# Mutational analysis of a minibinder against an HPt domain-containing protein

The target was an HPt domain-containing protein from *Hansschlegelia plantiphila*.

Target sequence: MMSDTSDHGAARARLSDSIAGIRARFVEGFAERAHELSALAREAGQPDGASARQTLRLKLHNLVGSAPTIGLPALGLRITQIEAALASAPPGSLDARLANRLAGEIEALAQDRNVLRQSNQ

Starting binder sequence: MEEEEISEEDEEEAEELIEELRRKFGPRPRRWLREFLESEDEEAIEEFEENLGELLMDPEFRELFRKILELLGIPPDEYFEAFLEFLYELIND

Computed backbone of the complex, before any changes:
């Protein structure tokens, strides 16, 4: 077994630093992604919005999976809540009020420093 | 039960899935992880981050990894540390 004060500790630190870089790039690009998701949510509220709703669901599902693994579990939880609201709505395009509320919630995530920080920083 | 104890059945299933995860997703990451740890330049760091991102986006990896963590009772706020341990164990195989 390698000592934690030697190669083991250094290797873990390098891995952690690299994933922090991935996390930082994700966070830096999240505002743009949030704008795209928010636009999909508004499109899902149009009369022919079922296709946009399905695309939104898939993109949210991917975020639910990846965010906790790169150290953003609070974001993952918030996306899960939005995904659940989407799943609970009647089939087809979204009600316009719900669509606008979800769009606003998604945009708010890009401004929420608490969900875009690693919990252990 | 409300306890977070792991049943023998869940533990055995998790071990089987861990072996599958290592078999399917061990050889390539082990190689680029070793190259990353041996390199000091910025290009190697960027290449590592691209490879790591690609692994994290692989739907089969994500599903298998999440299933293992769920069987072990590991909550989402510990997924990051579990992922670090997975990567570290690949280096030390």
């Amino acid at each position: 077994m390698m000592s934690d004060t030697s190669d083991h500790g250094a290797a873990r630190a390098r891995l952690s630093d690299s994933i922090a870089g991935i996390r930082a790039r994700f966070v830096e690009g999240f505002a743009e992604r949030a704008h795209e998701l928010s636009a999909l949510a508004r499109e899902a509220g149009q009369p022919d919005g079922a296709s946009a709703r399905q695309t939104l669901r898939l993109k949210l599902h991917n975020l639910v999976g990846s965010a906790p693994t790169i150290g953003l579990p609070a974001l993952g939880l918030r996306i899960t809540q939005i995904e659940a609201a989407l799943a609970s709505a009647p089939p087809g395009s979204l009600d316009a009020r719900l669509a606008n509320r979800l769009a606003g919630e998604i945009e708010a995530l890009a401004q929420d420093r608490n969900v875009l920080r690693q919990s252990n920083q | 039960m409300e306890e977070e104890e792991i049943s023998e059945e869940d533990e055995e299933e998790a071990e089987e899935l861990i072996e599958e995860l290592r078999r399917k997703f061990g050889p390539r990451p082990r190689r680029w992880l070793r190259e990353f740890l041996e390199s000091e330049d910025e290009e190697a760091i960027e290449e590592f981050e691209e490879n790591l991102g690609e692994l994290l986006m692989d739907p089969e990896f994500r599903e298998l990894f999440r299933k293992i963590l769920e069987l072990l009772g590991i909550p989402p706020d510990e997924y990051f540390e579990a992922f670090l341990e997975f990567l570290y164990e690949l280096i030390n195989d």

All structures and mutational effects were computed, and none was measured by experiment.

## E85D

Binder Glu85, in helix 4, formed a salt bridge with target Arg12. With E85D, the binder was expected to bind more tightly, and this variant became the baseline. Asp85 kept the bridge, while neighboring Leu84 gained contact with Arg12. The shorter acid may have held the arginine closer to the helix.

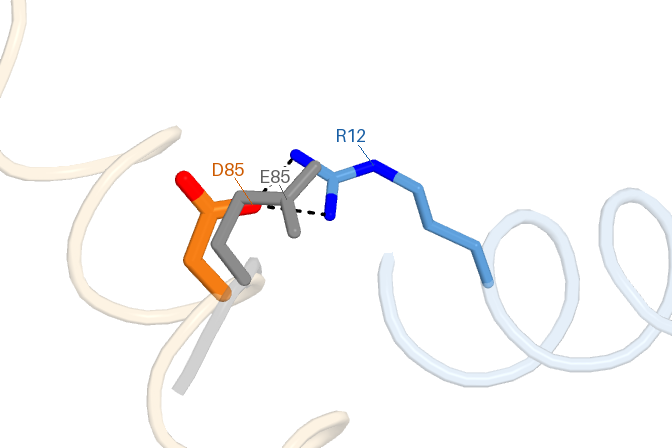
E85D beside target Arg12, with the old side chain in gray, the new one in orange and the target in blue. Each close-up shows one of several predicted models, with close polar atoms joined by dashes; the text counts only contacts that most of the models share.

## F36L+L52V

Binder Phe36 (helix 1) lay against target Arg14, Leu15 and Ser18 and made a backbone hydrogen bond to Arg14. Binder Leu52 (helix 2) touched target Ile19 and Ile22. Once F36L+L52V was introduced, predicted binding was about the same, and the baseline was retained. Leu36 kept only the hydrogen bond, and Val52 reached only Ile22. Binder Arg62 and Glu63 also lost contacts, with target Gly65 and His61 respectively. The contacts did not explain why these losses were tolerated.

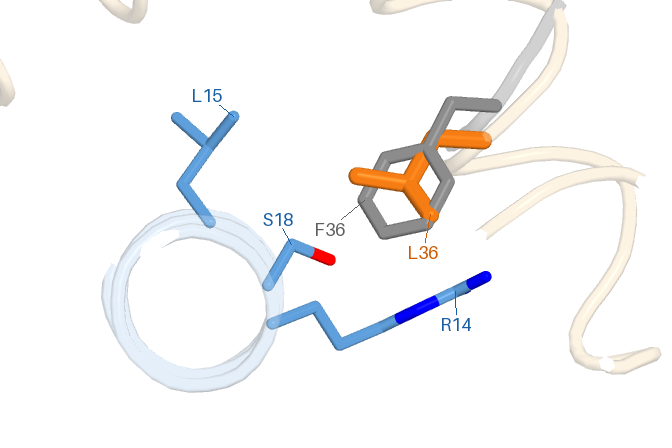
F36L with target Arg14, Leu15 and Ser18.

## E63K+D85M

Binder Glu63 (helix 3) was hydrogen-bonded to target His61, and binder Asp85 paired with target Arg12. The E63K+D85M variant was predicted to bind less tightly than the baseline and was dropped. Lys63 found no stable partner, and Met85 only grazed Arg12, which also lost contact with binder Leu84. Removing either acid could have accounted for the decline.

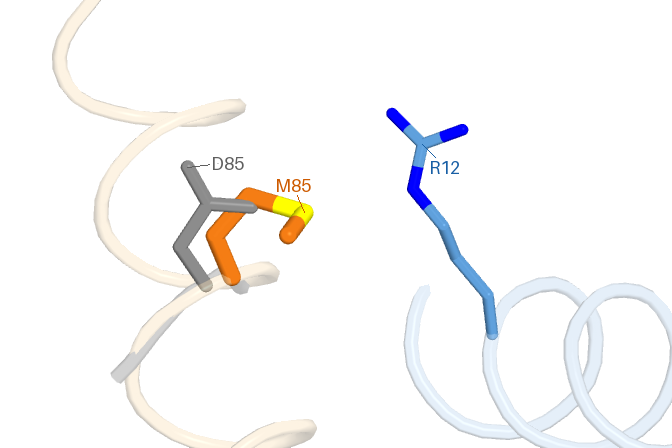
D85M next to target Arg12.

## F36G

This trial removed the binder's Phe36 side chain, which rested against target Arg14, Leu15 and Ser18. Introduced into this binder, F36G was roughly neutral for predicted binding and was not adopted. Gly36 made no persistent contact. Target Leu15 also lost binder Phe48 but gained Leu37 and Leu87, which may have compensated for the missing ring.

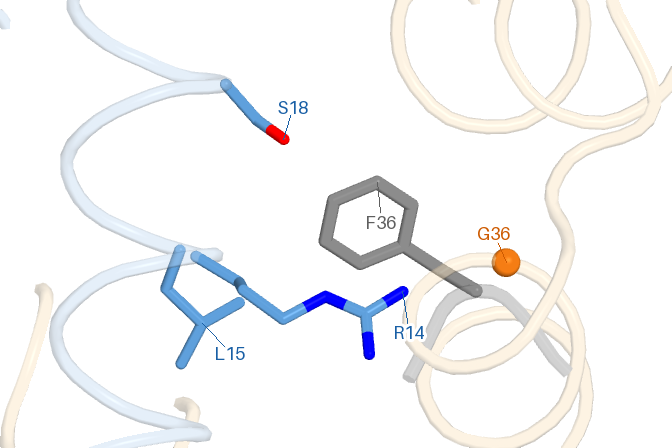
F36G with target Arg14, Leu15 and Ser18.

## F36V

The same binder phenylalanine, adjoining target Arg14, Leu15 and Ser18, was replaced by valine. For the F36V variant, computed binding deteriorated, so Phe36 stayed. Val36 preserved the backbone hydrogen bond to Arg14 but none of the packing. Because leucine and glycine had given up that packing without penalty, the contacts did not account for the result.

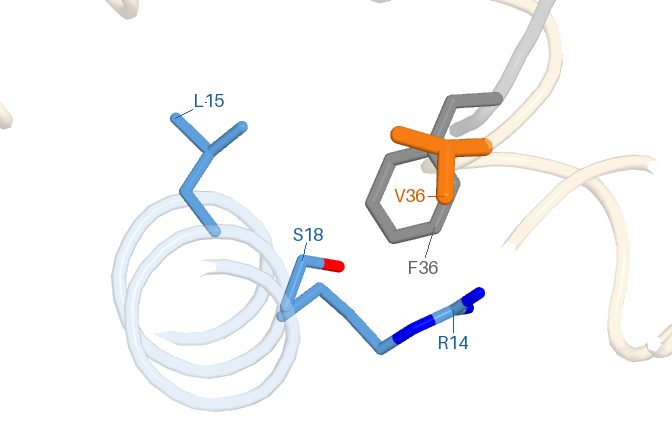
F36V with target Arg14, Leu15 and Ser18.

## M57E+F80K

Binder Met57 (helix 2) only brushed target Ser66, whereas binder Phe80 (helix 4) contacted target Ser16, Ile19, Thr69, Ile70 and Gly71. Predicted affinity improved with M57E+F80K, and both mutations entered the baseline. Glu57 formed a salt bridge with target Arg33. Lys80 still lay along Ile19, Thr69 and Gly71, presumably through its aliphatic stem, although its charge sat near the like-charged target Arg23. The new bridge was a plausible source of the gain, but neither mutation was tested alone.

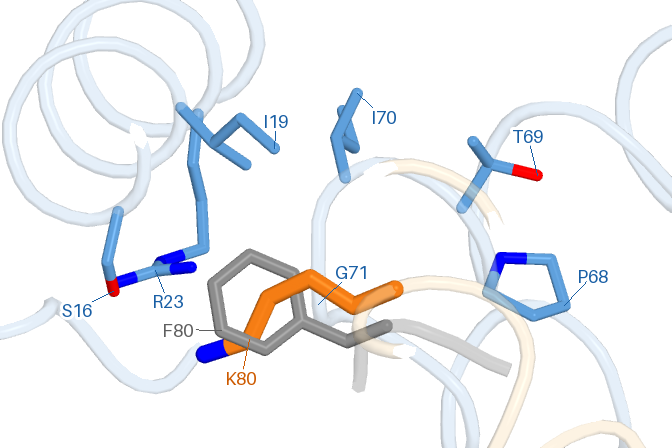
F80K among target Ser16, Ile19, Arg23, Pro68, Thr69, Ile70 and Gly71.

## E49D+P76R

Binder Glu49 (helix 2) touched target Ser18 and formed a salt bridge with target Arg25. Binder Pro76 (helix 4) rested on target Pro68. With E49D+P76R, the binder was expected to bind less tightly, and the pair was rejected. Asp49 hydrogen-bonded to Ser18 but no longer bridged to Arg25. Arg76 kept Pro68, added target Pro73, Gly76 and Leu77, and hydrogen-bonded to target Thr80. This wider footprint apparently did not offset the loss of the bridge or of the rigid proline.

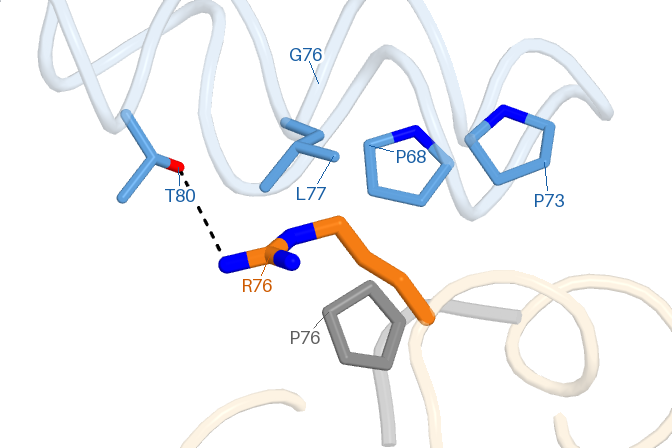
P76R with target Pro68, Pro73, Gly76, Leu77 and Thr80.

## E49H+E57T

Binder Glu49 and Glu57 formed salt bridges with target Arg25 and Arg33, respectively. Once E49H+E57T was introduced, the design became a far weaker binder in the prediction, and the baseline stood. The variant could not be placed reliably on the target. Neither histidine nor threonine carries a negative charge, so the simultaneous loss of both bridges was a likely cause.

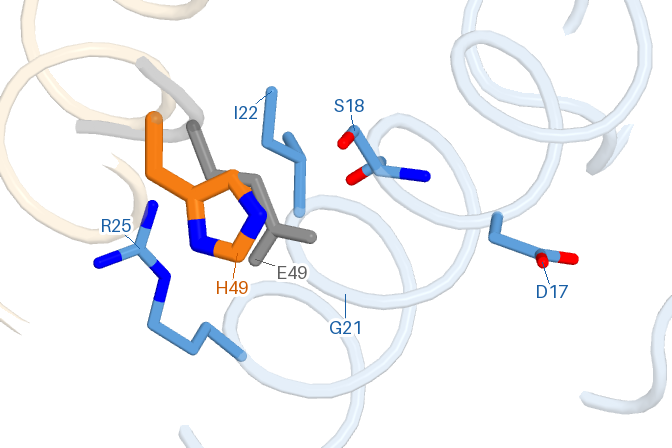
E49H near target Asp17, Ser18, Gly21, Ile22 and Arg25.

## I45W+E63L

Binder Ile45 (helix 2) made only marginal contact with target Arg14, and binder Glu63 hydrogen-bonded to target His61. The I45W+E63L variant was predicted to bind less tightly than the baseline and was set aside. Despite its size, Trp45 merely skimmed Arg14 and Ser18, and Leu63 had no lasting contact. Binder Phe36 and Leu56 also lost target Leu15 and Ile22, respectively. The tryptophan seemed to offer little in exchange for the missing hydrogen bond and packing.

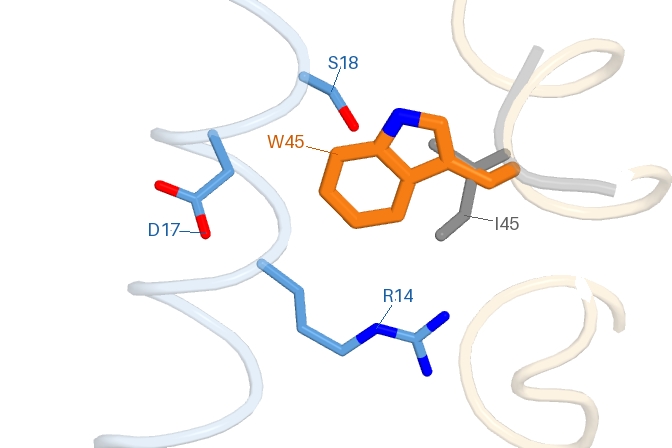
I45W near target Arg14, Asp17 and Ser18.

## S39W+D85W

Binder Ser39, in the loop after helix 1, made a backbone hydrogen bond to target Arg14, and binder Asp85 paired with target Arg12. Introduced into this binder, S39W+D85W was a large setback for predicted binding and was discarded. No dependable binding mode emerged. Trp85 could not supply the charge that paired with Arg12, and either bulky ring may have crowded the interface.

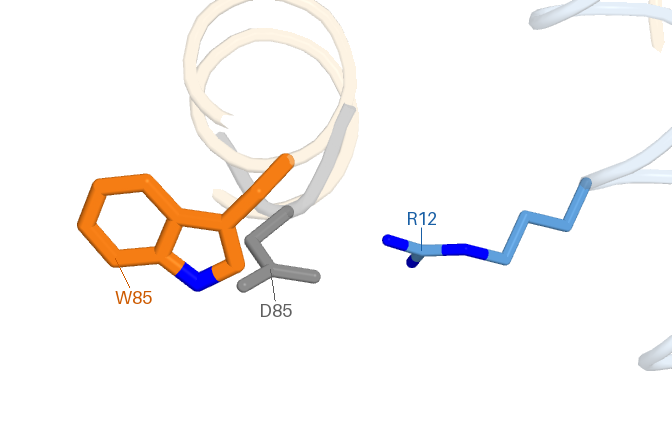
D85W beside target Arg12, with the variant superimposed on the baseline pose.

## Y79W+Y88L

In binder helix 4, Tyr79 contacted target Pro68 and Thr69, while Tyr88 touched and hydrogen-bonded to target His8. For the Y79W+Y88L variant, computed binding improved, and both mutations were carried forward. Trp79 stayed on Pro68, and Leu88 exchanged His8 for contacts with target Ala11, Arg12 and Leu15. Binder Arg62 also gained target Ser66. Leucine may have suited this largely aliphatic patch better than tyrosine, although its effect was not separated from that of Trp79.

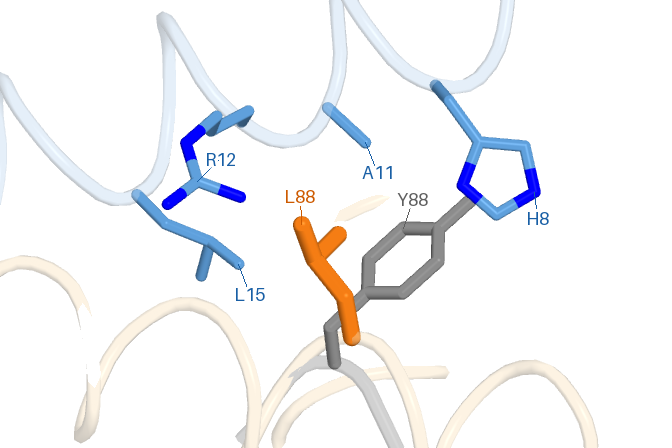
Y88L with target His8, Ala11, Arg12 and Leu15.

## L33P+E49Q

Binder Leu33 (helix 1) sat against target Leu15, and binder Glu49 engaged target Ser18 and Arg25. Predicted affinity worsened with L33P+E49Q, leaving the baseline unchanged. Gln49 still touched Ser18 but, being neutral, formed no salt bridge. Pro33 had no consistent contact, and nearby Phe36 lost its hold on target Arg14 and Leu15, although binder Leu37 and Ile91 partly filled in. Distortion of helix 1 by proline may have compounded the loss of charge.

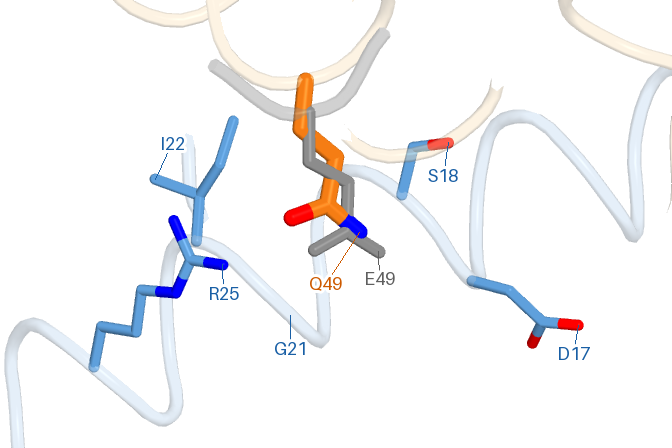
E49Q near target Asp17, Ser18, Gly21, Ile22 and Arg25.

## E49F+D77E

Binder Glu49 contacted target Ser18 and paired with Arg25, while binder Asp77 (helix 4) adjoined target Pro73. With E49F+D77E, the binder was expected to bind far less tightly, and neither mutation was kept. Phe49 lay across target Gly21, Ile22 and Arg25, and Glu77 maintained the Pro73 contact. Since little changed at position 77, the likelier explanation was that aromatic packing could not replace the salt bridge.

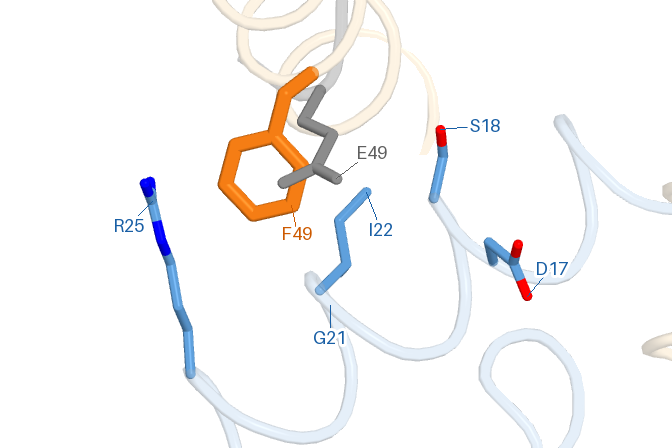
E49F near target Asp17, Ser18, Gly21, Ile22 and Arg25.

## L52N+L84Y

Binder Leu52 touched target Ile22, and binder Leu84 (helix 4) nestled among target Arg12, Leu15, Ser16 and Ile19. Once L52N+L84Y was introduced, predicted binding became far weaker, and both leucines were retained. The modelled complex was too uncertain to assign contacts. Asparagine would have put a polar amide against a hydrophobic surface, and tyrosine may have been too large for the space around position 84.

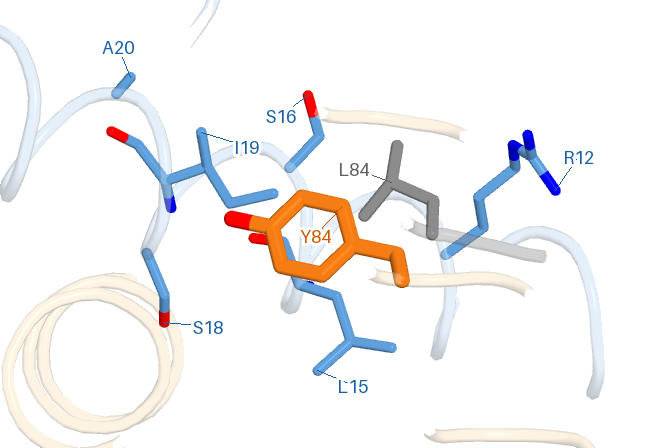
L84Y, overlaid on the baseline pose, with target Arg12, Leu15, Ser16, Ser18, Ile19 and Ala20.

## P76W+E81Y

In binder helix 4, Pro76 rested on target Pro68, and Glu81 held target Arg12 through a salt bridge and a backbone hydrogen bond. The P76W+E81Y variant was predicted to bind far less tightly than the baseline and was abandoned. It adopted no well-defined position on the target. Tyr81 removed one of the acids serving Arg12, and Trp76 may have disturbed the close approach to Pro68.

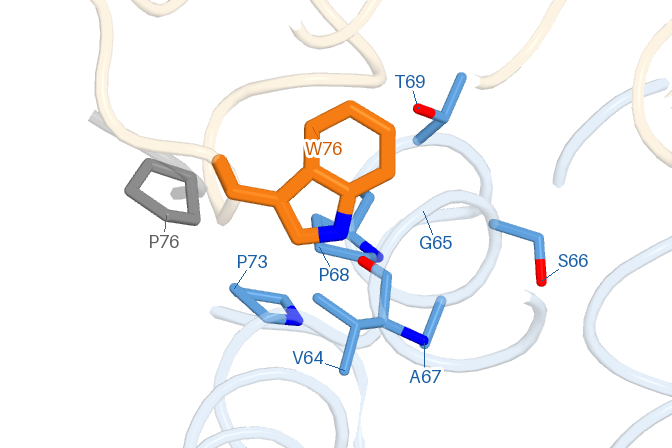
P76W, superimposed on the baseline pose, with target Val64 through Thr69 and Pro73.

## R62V+N92D

Binder Arg62 (helix 3) hydrogen-bonded to target Asn62 and also touched target Gly65 and Ser66. Binder Asn92 (helix 4) scarcely reached target His8. Introduced into this binder, R62V+N92D was a predicted improvement, and both mutations were adopted. Val62 kept contact with Asn62 and Gly65, while Asp92 hydrogen-bonded to His8. Elsewhere, binder Glu49 gained a hydrogen bond to target Ser18, Leu56 reached target Ile70, and the bridge from Glu57 to target Arg33 was seen again. Either the new bond to His8 or a closer fit around the compact valine could have contributed.

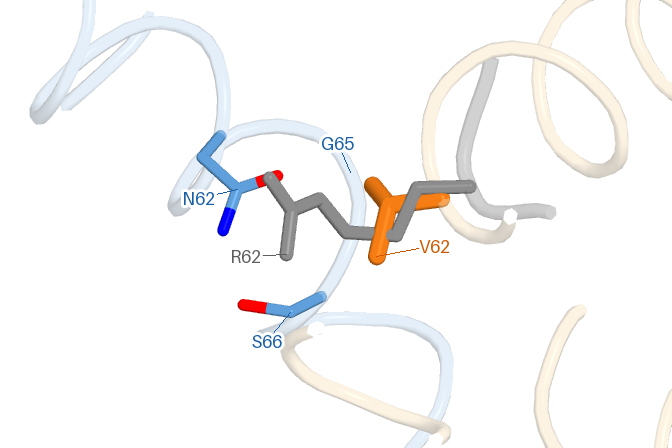
R62V with target Asn62, Gly65 and Ser66.

## Final design and target preferences

The best design carried M57E+R62V+Y79W+F80K+E85D+Y88L+N92D. It was predicted to bind far better than the starting design, and its interface was modelled with confidence.

Final binder sequence: MEEEEISEEDEEEAEELIEELRRKFGPRPRRWLREFLESEDEEAIEEFEENLGELLEDPEFVELFRKILELLGIPPDEWKEAFLDFLLELIDD

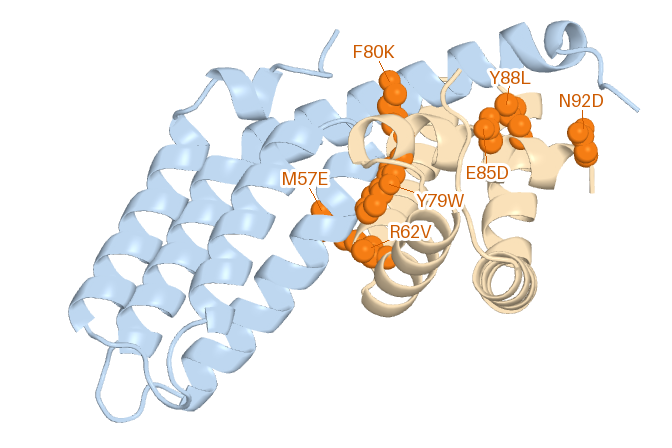
The final complex, with the target in pale blue, the binder in pale orange and the mutated side chains as orange spheres.

The predictions favored acidic binder residues opposite the target's arginines: Glu49 for Arg25, Glu57 for Arg33, and Glu81 and Asp85 for Arg12. Side-chain length appeared to matter, since aspartate was preferred at position 85 but failed to reach Arg25 from position 49. Acids also supplied hydrogen bonds to the target's histidines, from Glu63 to His61 and from Asp92 to His8. Most of this evidence came from paired mutations, so individual contributions remained inferences.

Between these polar contacts, the models favored hydrophobic coverage of target Leu15, Ile19, Ile22 and the stretch from Pro68 to Ile70. Binder Leu33, Phe48, Leu52, Leu56, Pro76, Trp79, Phe83, Leu84, Leu87 and Leu88 provided it. Compact Val62 fitted beside target Gly65, lysine was accommodated at position 80, and position 36 tolerated leucine or glycine but not valine.

The predictions argued against removing the acids at binder positions 49, 57, 63, 81 and 85. They also disfavored variants with proline at 33, asparagine at 52, or large aromatic residues at 39, 45, 49, 76, 81, 84 or 85. Additional contacts did not make up for a lost salt bridge in any modelled variant.